Researcher: One lysine stands out at this site: two acidic binder residues pair with its charge while two hydrophobic ones lie against it. It belongs to our target, a histone deacetylase interacting domain-containing protein from Solanaceae.

The target sequence is: MERSGRTACAVSFVQRLQLHPRIFAQFERAMNDYSTQKLDITHLVSELETLFQFHPDFLTGYRIFLPPHLRATLPPPPPQSPKKKGPSIIVLKPFIEFMNKLQKRFANERGVIVQYLETIRKLKQGKLSNKEAYNEIMRVFGEENQDLMDEFEFLLLGRNGIIRKEKKTKKITMEDEMNSMEDEMFELDVNLSRRKTAEDSAQKLMNSLQQQQHEEEDQQINIDIKFSAVSLGYIRKIYKEEGSSVITRLRDDPTSVLPKILKKLESEEEVLIRKWRDIHEKKKNPCN

The starting 64-residue minibinder is: SFSSKRSERRKRKIEELIIAAFSLFDKLAKAIEDKKLSKKERDELMEELFDILIEILLKILKAA

Computed backbone of the complex, before any changes:
């Protein structure tokens, strides 16, 4: 309901606040005191209102961190992106763990740590490729620190790594739009595949039933053998509220419902192909 | 020696500031984890926190 919009606003707020180091330091202190229960929510609000009294944008923006009943005056966030599946990546914690190792190894050589961080910054800004960053860090760590280099390679190329995609200096909203289109294309490709598999299973069963006109030993069809759980789930989904009823009818009297299911799957293909074409055209001209 | 003692105090102060930054950003990351977010929303927020942490660490290390 409010979660994805609050998250995007929170990121933007913290990013803008960082440009004001003294205010940022006081904000982080107040938030830490609140999280450790040294400060209650009423006093936190009072401190932040005072802290931001000369920054109207922060006065408006900080309210996303408040409980809903205190936030009631904030406008609703923009519509949320479509939900999708994928592995969860927590980039910050592996980075912190690696930094702790660097601090121990290079305690007397802070220049190495500075060069590492500057390389990571350039990489996230899109100024270096993954290969260029790897080679620079290899030079910075030296061959005697191959264990750190192996761990960095995992961080760089692994799913828990510092880099999943190159980072631009563009606005967050532009990057969100591009990532949302990629997610929509992936989800659409999955749905096209599921549709095809369900269609193939339904057609195979329909053909089989048409060939059984003179045999009575096939008195009950086991649908759970003829269809995968994924295919049955997809059929249920495209029928929305009627999905469970359709699956029950498919189990009880497949001959009566299979033609309708096949027709529904055909119409869903047309819908999915049109969505794919629309997304593909937007990707070619994202500014339009 | 005098030079060695001053250098050691600066190292400890720098380490304390870095640990404080890690503590703050670990708490912010945990707060993000506690919210029910999509994977995309979580990843984007973590990326921005990551960028901010890098800038803070560079300021701490270069001020020494």
């Amino acid at each position: 309901m409010e979660r994805s919009g609050r998250t995007a606003c929170a990121v933007s707020f913290v990013q803008r606040l960082q440009l004001h180091p003294r205010i940022f330091a006081q904000f982080e202190r107040a938030m830490n005191d609140y999280s450790t229960q040294k400060l209650d929510i009423t006093h936190l609000v009072s401190e932040l209102e005072t802290l931001f009294q000369f920054h109207p944008d922060f006065l408006t923006g900080y309210r996303i961190f408040l409980p809903p009943h205190l936030r009631a005056t904030l406008p609703p966030p923009p519509p949320q992106s479509p939900k999708k599946k994928g592995p969860s990546i927590i980039v910050l914690k592996p980075f912190i763990e690696f930094m702790n190792k660097l601090q121990k190894r290079f305690a007397n050589e802070r220049g190495v740590i500075v060069q590492y961080l500057e390389t990571i910054r350039k990489l996230k800004q899109g100024k270096l490729s993954n290969k260029e960053a790897y080679n620079e860090i290899m030079r910075v760590f030296g061959e005697e620190n191959q264990d750190l280099m192996d761990e960095f390679e995992f961080l760089l190329l692994g799913r828990n790594g510092i880099i999943r995609k190159e980072k631009k200096t563009k606005k967050i909203t532009m990057e969100d739009e591009m990532n949302s289109m990629e997610d929509e294309m992936f989800e659409l490709d999955v749905n096209l595949s599921r549709r095809k598999t369900a269609e193939d299973s339904a057609q195979k069963l329909m053909n089989s039933l048409q060939q059984q006109q003179h045999e009575e030993e096939d008195q009950q069809i086991n649908i759970d053998i003829k269809f995968s759980a994924v295919s049955l789930g997809y059929i249920r989904k495209i029928y929305k509220e009627e999905g469970s009823s359709v699956i029950t009818r498919l189990r009880d009297d497949p001959t009566s419902v299979l033609p309708k299911i096949l027709k529904k799957l055909e119409s869903e293909e047309e819908v999915l192909i049109r969505k794919w074409r629309d997304i593909h055209e937007k990707k070619k001209n994202p500014c339009n | 020696s005098f030079s060695s003692k001053r250098s050691e105090r600066r190292k400890r102060k720098i380490e304390e500031l870095i640990i404080a930054a890690f503590s703050l950003f670990d708490k912010l990351a945990k707060a993000i984890e506690d919210k029910k977010l999509s994977k995309k929303e979580r990843d984007e927020l973590m990326e921005e926190l990551f960028d901010i942490l890098i800038e803070i660490l560079l300021k701490i290390l270069k001020a020494a």

Modeller: That is target Lys124, which faces the binder's second helix beside a hydrophobic patch. All structures and binding effects here, however plausible, are computed rather than measured.

Researcher: The first trial mutates the binder with Lys11→Asp + Ile14→Tyr + Lys35→Asp. What happens?

Modeller: Lys11 hydrogen-bonds to target Asn108, Ile14 grazes target Arg110, and Lys35, in the loop, has no lasting contact. Predicted binding is essentially unchanged, so the starting design remains the incumbent. In a shifted pose, binder Asp11 forms a salt bridge with Arg110 and Ala64 rests against it, while Tyr14 and Asp35 find no partner. One polar interaction may simply replace another.

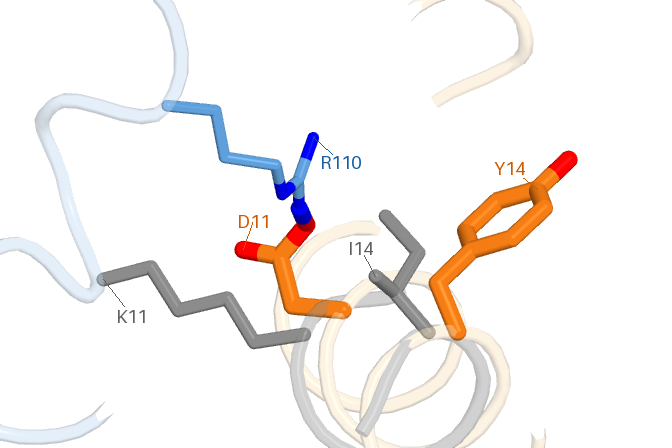
Lys11→Asp + Ile14→Tyr near target Arg110, with the old binder laid onto the new pose, old side chains gray, new ones orange and target residues blue. Only one of the repeated predictions is pictured each time, with dashes for its possible hydrogen bonds; the discussion ignores those that don't recur across predictions.

Researcher: What about Leu58→Trp?

Modeller: Leu58, on the second helix, nestles among target Val114, Leu117, Glu118 and Arg121. Predicted binding is weaker. No reliable pose emerges, so I can only infer that the indole is too bulky for this space.

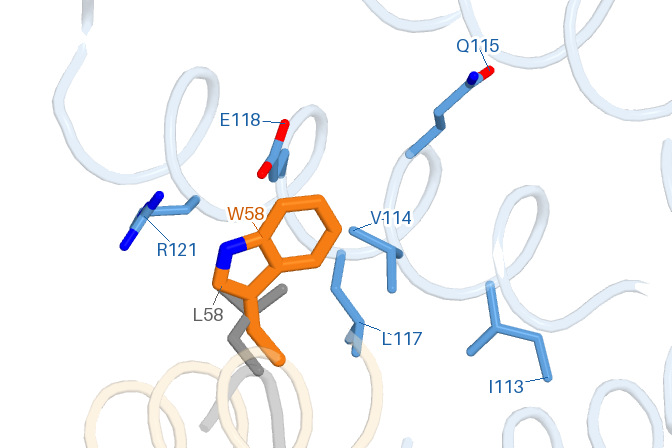
Leu58→Trp overlaid on the earlier pose, near target Val114, Leu117, Glu118 and Arg121.

Researcher: And Leu24→Ala + Phe25→Leu + Glu47→Ile?

Modeller: On the first helix, Leu24 has no stable target contact and Phe25 brushes target Leu92. Glu47, on the second, pairs with target Lys124. The variant comes out behind in the prediction and cannot be placed with confidence. Losing the salt bridge is a plausible cause, but no mutation is isolated.

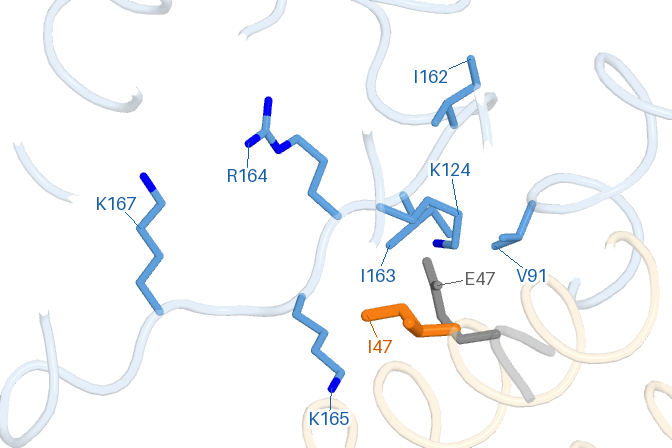
Glu47→Ile, with target residues including Val91, Lys124 and Ile162.

Researcher: How does Ala29→Asn fare?

Modeller: Ala29, on the first helix, only just reaches target Leu92. Predicted binding is reduced, with no dependable pose. A larger, polar side chain may fit poorly beside that leucine, though so faint a contact explains little.

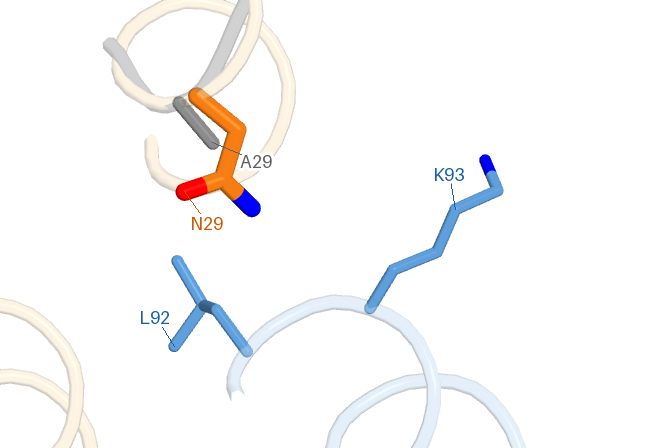
Ala29→Asn overlaid on the earlier pose, beside target Leu92 and Lys93.

Researcher: What does Leu49→Ser do?

Modeller: Leu49 leans on target Leu92 from the second helix. The mutation weakens predicted binding and leaves the pose uncertain. Serine is probably too small and polar to replace the packing between two leucines.

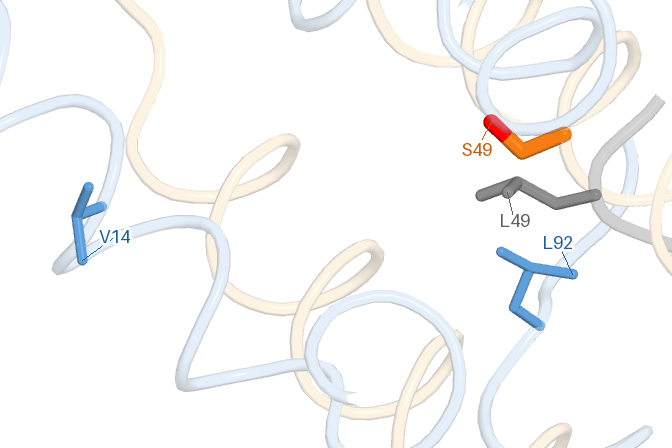
Leu49→Ser, with target Val14 and Leu92.

Researcher: And Lys27→Ser + Leu57→Phe?

Modeller: Lys27, on the first helix, has no regular target partner, whereas Leu57 sits against target Phe95 and Leu117. This pair falls behind in the prediction, without a trustworthy pose. A rigid ring may crowd the patch, or serine may destabilize its helix.

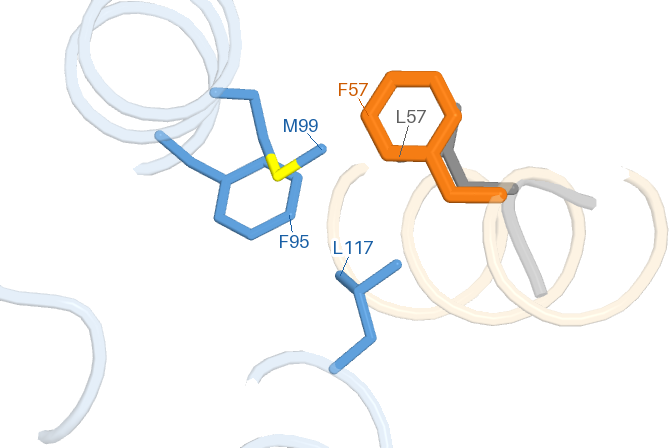
Leu57→Phe overlaid on the earlier pose, near target Phe95, Met99 and Leu117.

Researcher: Still on the starting design, what comes of Arg10→Leu + Phe50→Leu?

Modeller: Arg10, on the first helix, makes no lasting target contact. Phe50 lies against target Leu92, Phe95, Lys124 and Ile162. Predicted binding is much stronger, and this becomes the incumbent. The pose moves, and Leu50 keeps those partners except Ile162, while Leu10 stays off the interface. The smaller side chain may let the second helix seat better, but Leu10 could contribute indirectly.

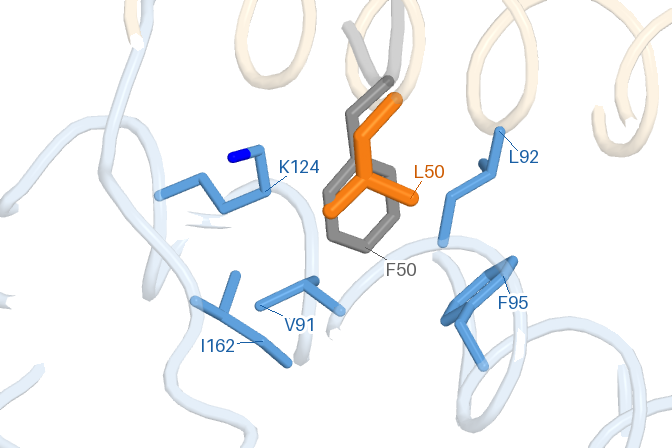
Phe50→Leu, with the old binder laid onto the new pose, near target Leu92, Phe95, Lys124 and Ile162.

Researcher: On that background, what about Leu17→Phe + Arg42→Ile?

Modeller: They sit on the first and second helices respectively, and neither steadily touches the target in the incumbent. Predicted binding is greatly reduced. The binder shifts, yet neither new residue engages the target, so the contacts do not explain the loss.

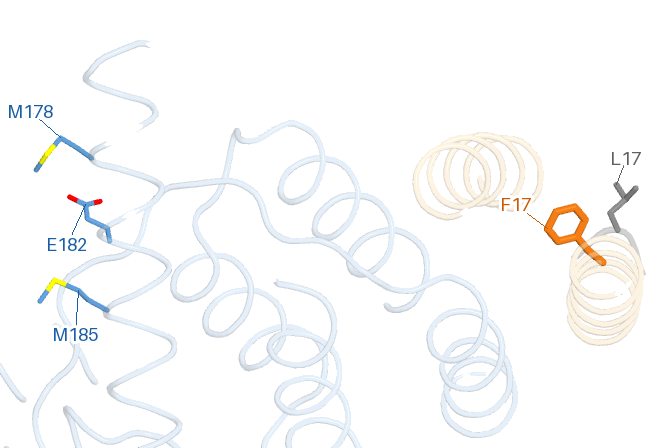
Leu17→Phe, with target Met178, Glu182 and Met185.

Researcher: How about Leu24→Tyr + Phe25→Lys?

Modeller: Leu24 is off the interface, and Phe25 skims target Leu92 and Ile96. The variant comes out behind in the prediction. Neither replacement holds a contact. As the pose changes, binder Ala64 gains a backbone hydrogen bond to target Arg110, but binder Ile18 leaves target Gln103, and binder Phe22 leaves target Met99 and Asn100. The mutations seem to loosen the first helix's hold.

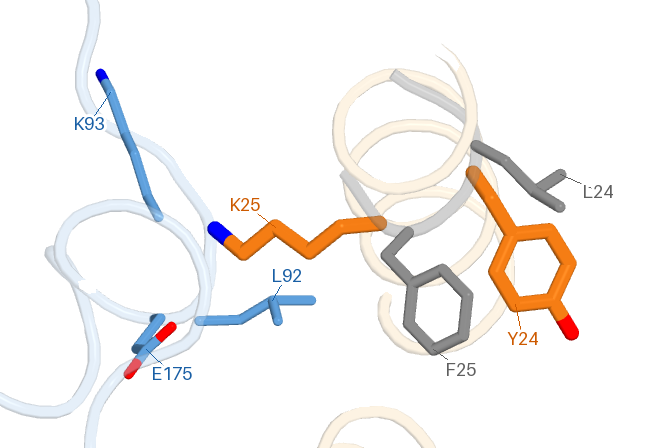
Leu24→Tyr + Phe25→Lys, with the old binder laid onto the new pose, and target Leu92, Lys93 and Glu175.

Researcher: What happens with Glu55→Tyr + Lys62→Pro?

Modeller: Both form salt bridges from the second helix, Glu55 to target Arg121 and Lys62 to target Glu118, although Lys62 also lies near Arg121's like charge. Predicted binding is far weaker. In the altered pose, Tyr55 has no steady partner and Pro62 merely grazes target Arg110 and Val114. Losing both bridges probably hurts, and proline may distort the helix end.

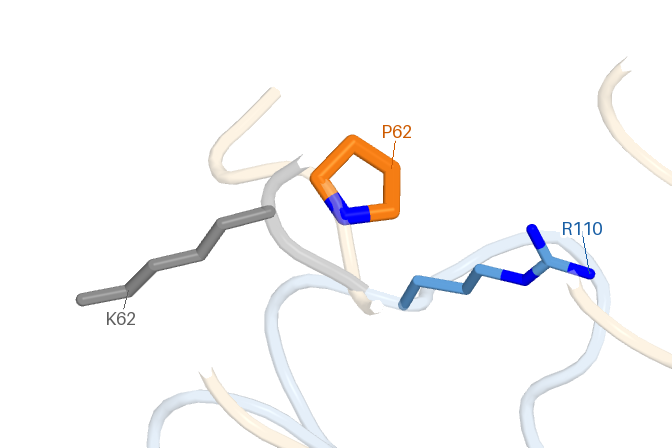
Lys62→Pro near target Arg110, with the old binder laid onto the new pose.

Researcher: And Phe22→Met?

Modeller: Phe22 reaches from the first helix to target Ile96, Met99 and Asn100. Predicted binding is improved, so the mutation joins the incumbent. The pose adjusts, with Met22 retaining Met99 and Asn100 but not Ile96. A flexible side chain may follow this surface better than a ring does.

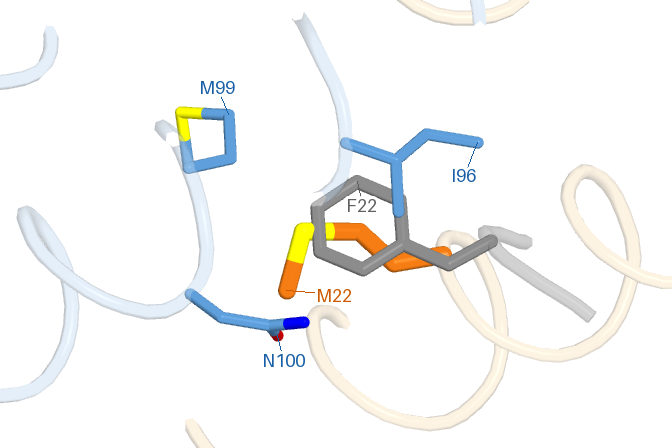
Phe22→Met, with target Ile96, Met99 and Asn100.

Researcher: What follows from Asp51→Gln + Ala64→Gly?

Modeller: Asp51 pairs with target Lys124, and the terminal Ala64 brushes target Arg110. Here predicted binding is reduced. Gln51 hardly reaches Lys124 and Gly64 holds no contact, although binder Glu33 gains a salt bridge to target Lys93. A neutral amide is probably a poor substitute for the charge, but glycine may share the blame.

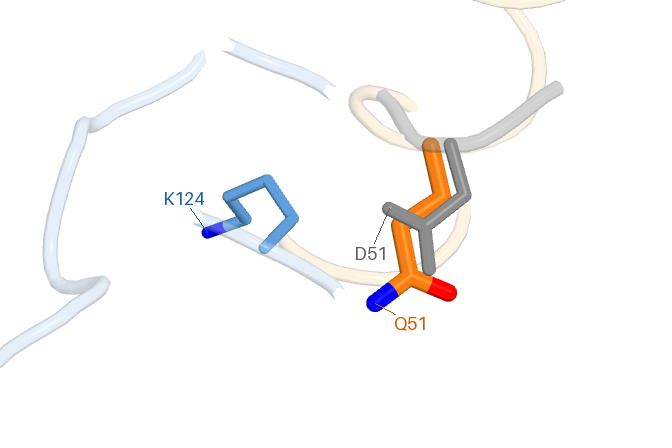
Asp51→Gln beside target Lys124.

Researcher: How does Ile19→Asp + Leu24→Lys + Glu47→Asp compare?

Modeller: Ile19 and Leu24 lack stable target contacts. Glu47 now rests on target Ile89 and bridges to target Lys124 and Arg159. The variant comes out ahead in the prediction, and all three mutations carry forward. Asp47 keeps the Lys124 bridge and hydrogen-bonds to target Ser88, while binder Asp51 gains packing against Lys124. Asp19 grazes target Gln103, and Lys24 stays free. The shorter acid may fit better around the target lysine, though its effect is not isolated.

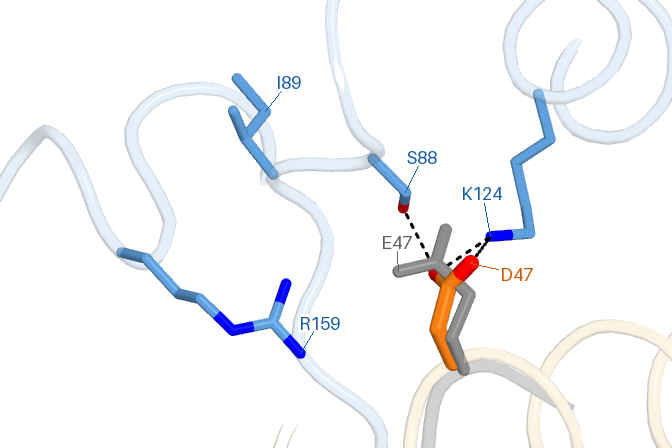
Glu47→Asp, with target Ser88, Ile89, Lys124 and Arg159.

Researcher: What about Leu58→Ile + Leu61→Phe?

Modeller: Leu58 still meets target Val114, Leu117, Glu118 and Arg121, and Leu61 meets target Arg110, Ile113 and Val114. Predicted binding is weaker. In a changed pose, Phe61 adds target Met99 and Leu117, and binder Lys62 reaches Val114. However, Ile58 loses Val114, and binder Glu15 loses a salt bridge to Arg110. The added packing apparently fails to repay those losses.

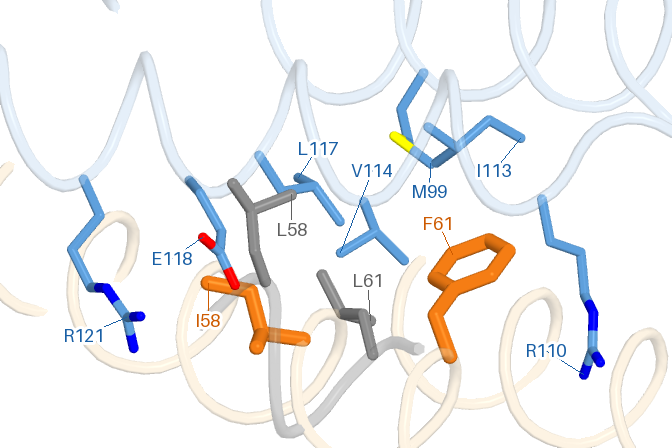
Leu58→Ile + Leu61→Phe, with target residues including Met99, Arg110, Val114 and Leu117.

Researcher: And Asp43→Val + Leu58→Ile + Leu61→Phe?

Modeller: The leucines start with those same partners, and Asp43, on the second helix, both touches and pairs with target Arg159. This combination ends up behind the incumbent in the prediction. Val43 keeps the contact without the salt bridge. Ile58 and Phe61 pack as in the previous trial, and the Glu15 bridge again disappears, suggesting that the shared pair carries a cost.

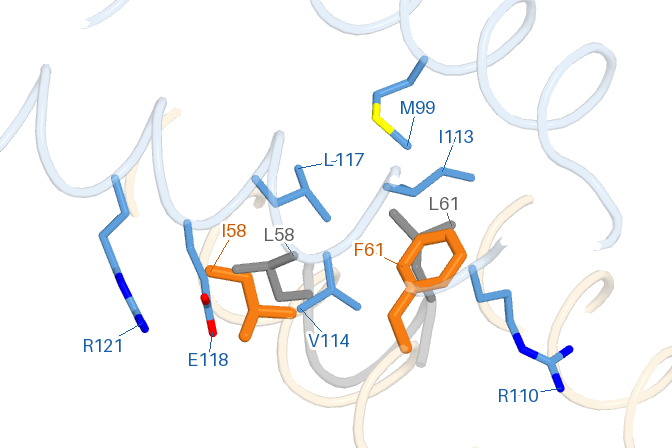
Leu58→Ile + Leu61→Phe in this variant, near target Met99, Arg110, Val114 and Leu117.

Researcher: What does Leu49→Ala + Glu55→Trp + Leu58→Lys give?

Modeller: Leu49 covers target Leu92, Glu55 pairs with target Arg121, and Leu58 fills its niche by target Val114 and Leu117. Predicted binding is sharply reduced, and no convincing pose appears. Lost hydrophobic packing, a missing salt bridge and a positive charge near Arg121 could all contribute.

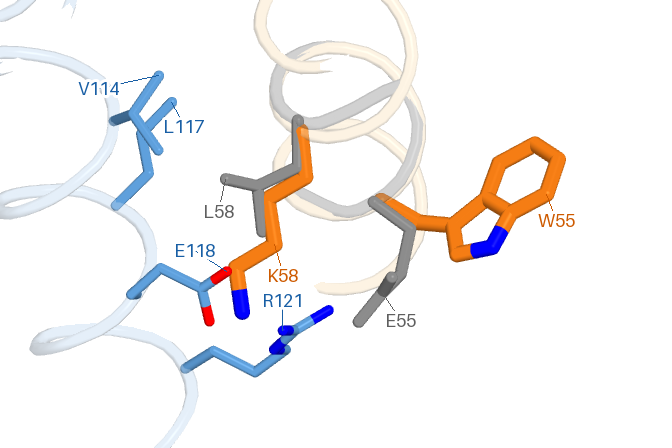
Glu55→Trp + Leu58→Lys overlaid on the earlier pose, near target Val114, Leu117, Glu118 and Arg121.

Researcher: Which design is best overall?

Modeller: The one carrying Arg10→Leu + Ile19→Asp + Phe22→Met + Leu24→Lys + Glu47→Asp + Phe50→Leu. Its predicted binding is far stronger than the starting design's, and its interface is modelled with confidence.

Its sequence is: SFSSKRSERLKRKIEELIDAAMSKFDKLAKAIEDKKLSKKERDELMDELLDILIEILLKILKAA

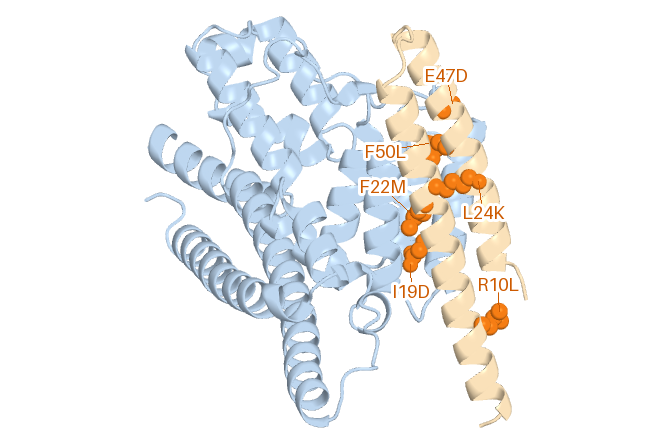
The whole final complex, with the target pale blue, the binder pale orange and side chains that differ from the start as orange spheres.

Researcher: So what does this target want from a binder?

Modeller: The predictions favor an aliphatic stripe on the binder's second helix, made of Leu49, Leu50, Leu53, Ile54, Leu57, Leu58 and Leu61, covering the target from Leu92 and Phe95 to Val114 and Leu117. Complementary charges border it: binder Asp47 and Asp51 meet target Lys124, while binder Asp43, Glu55 and Lys62 meet target Arg159, Arg121 and Glu118 respectively. The first helix supplies Glu15 for target Arg110, Ile18 for target Gln103, and a flexible Met22 for target Met99 and Asn100.

Single mutations argue against asparagine at binder position 29, serine at 49 and tryptophan at 58. Less directly, combined mutations argue against aromatic rings at 57 and 61, proline at 62, replacing Phe25, and removing the acids at 47, 51 and 55. At this site, the predictions favor moderately sized hydrophobic side chains with their neighboring salt bridges intact.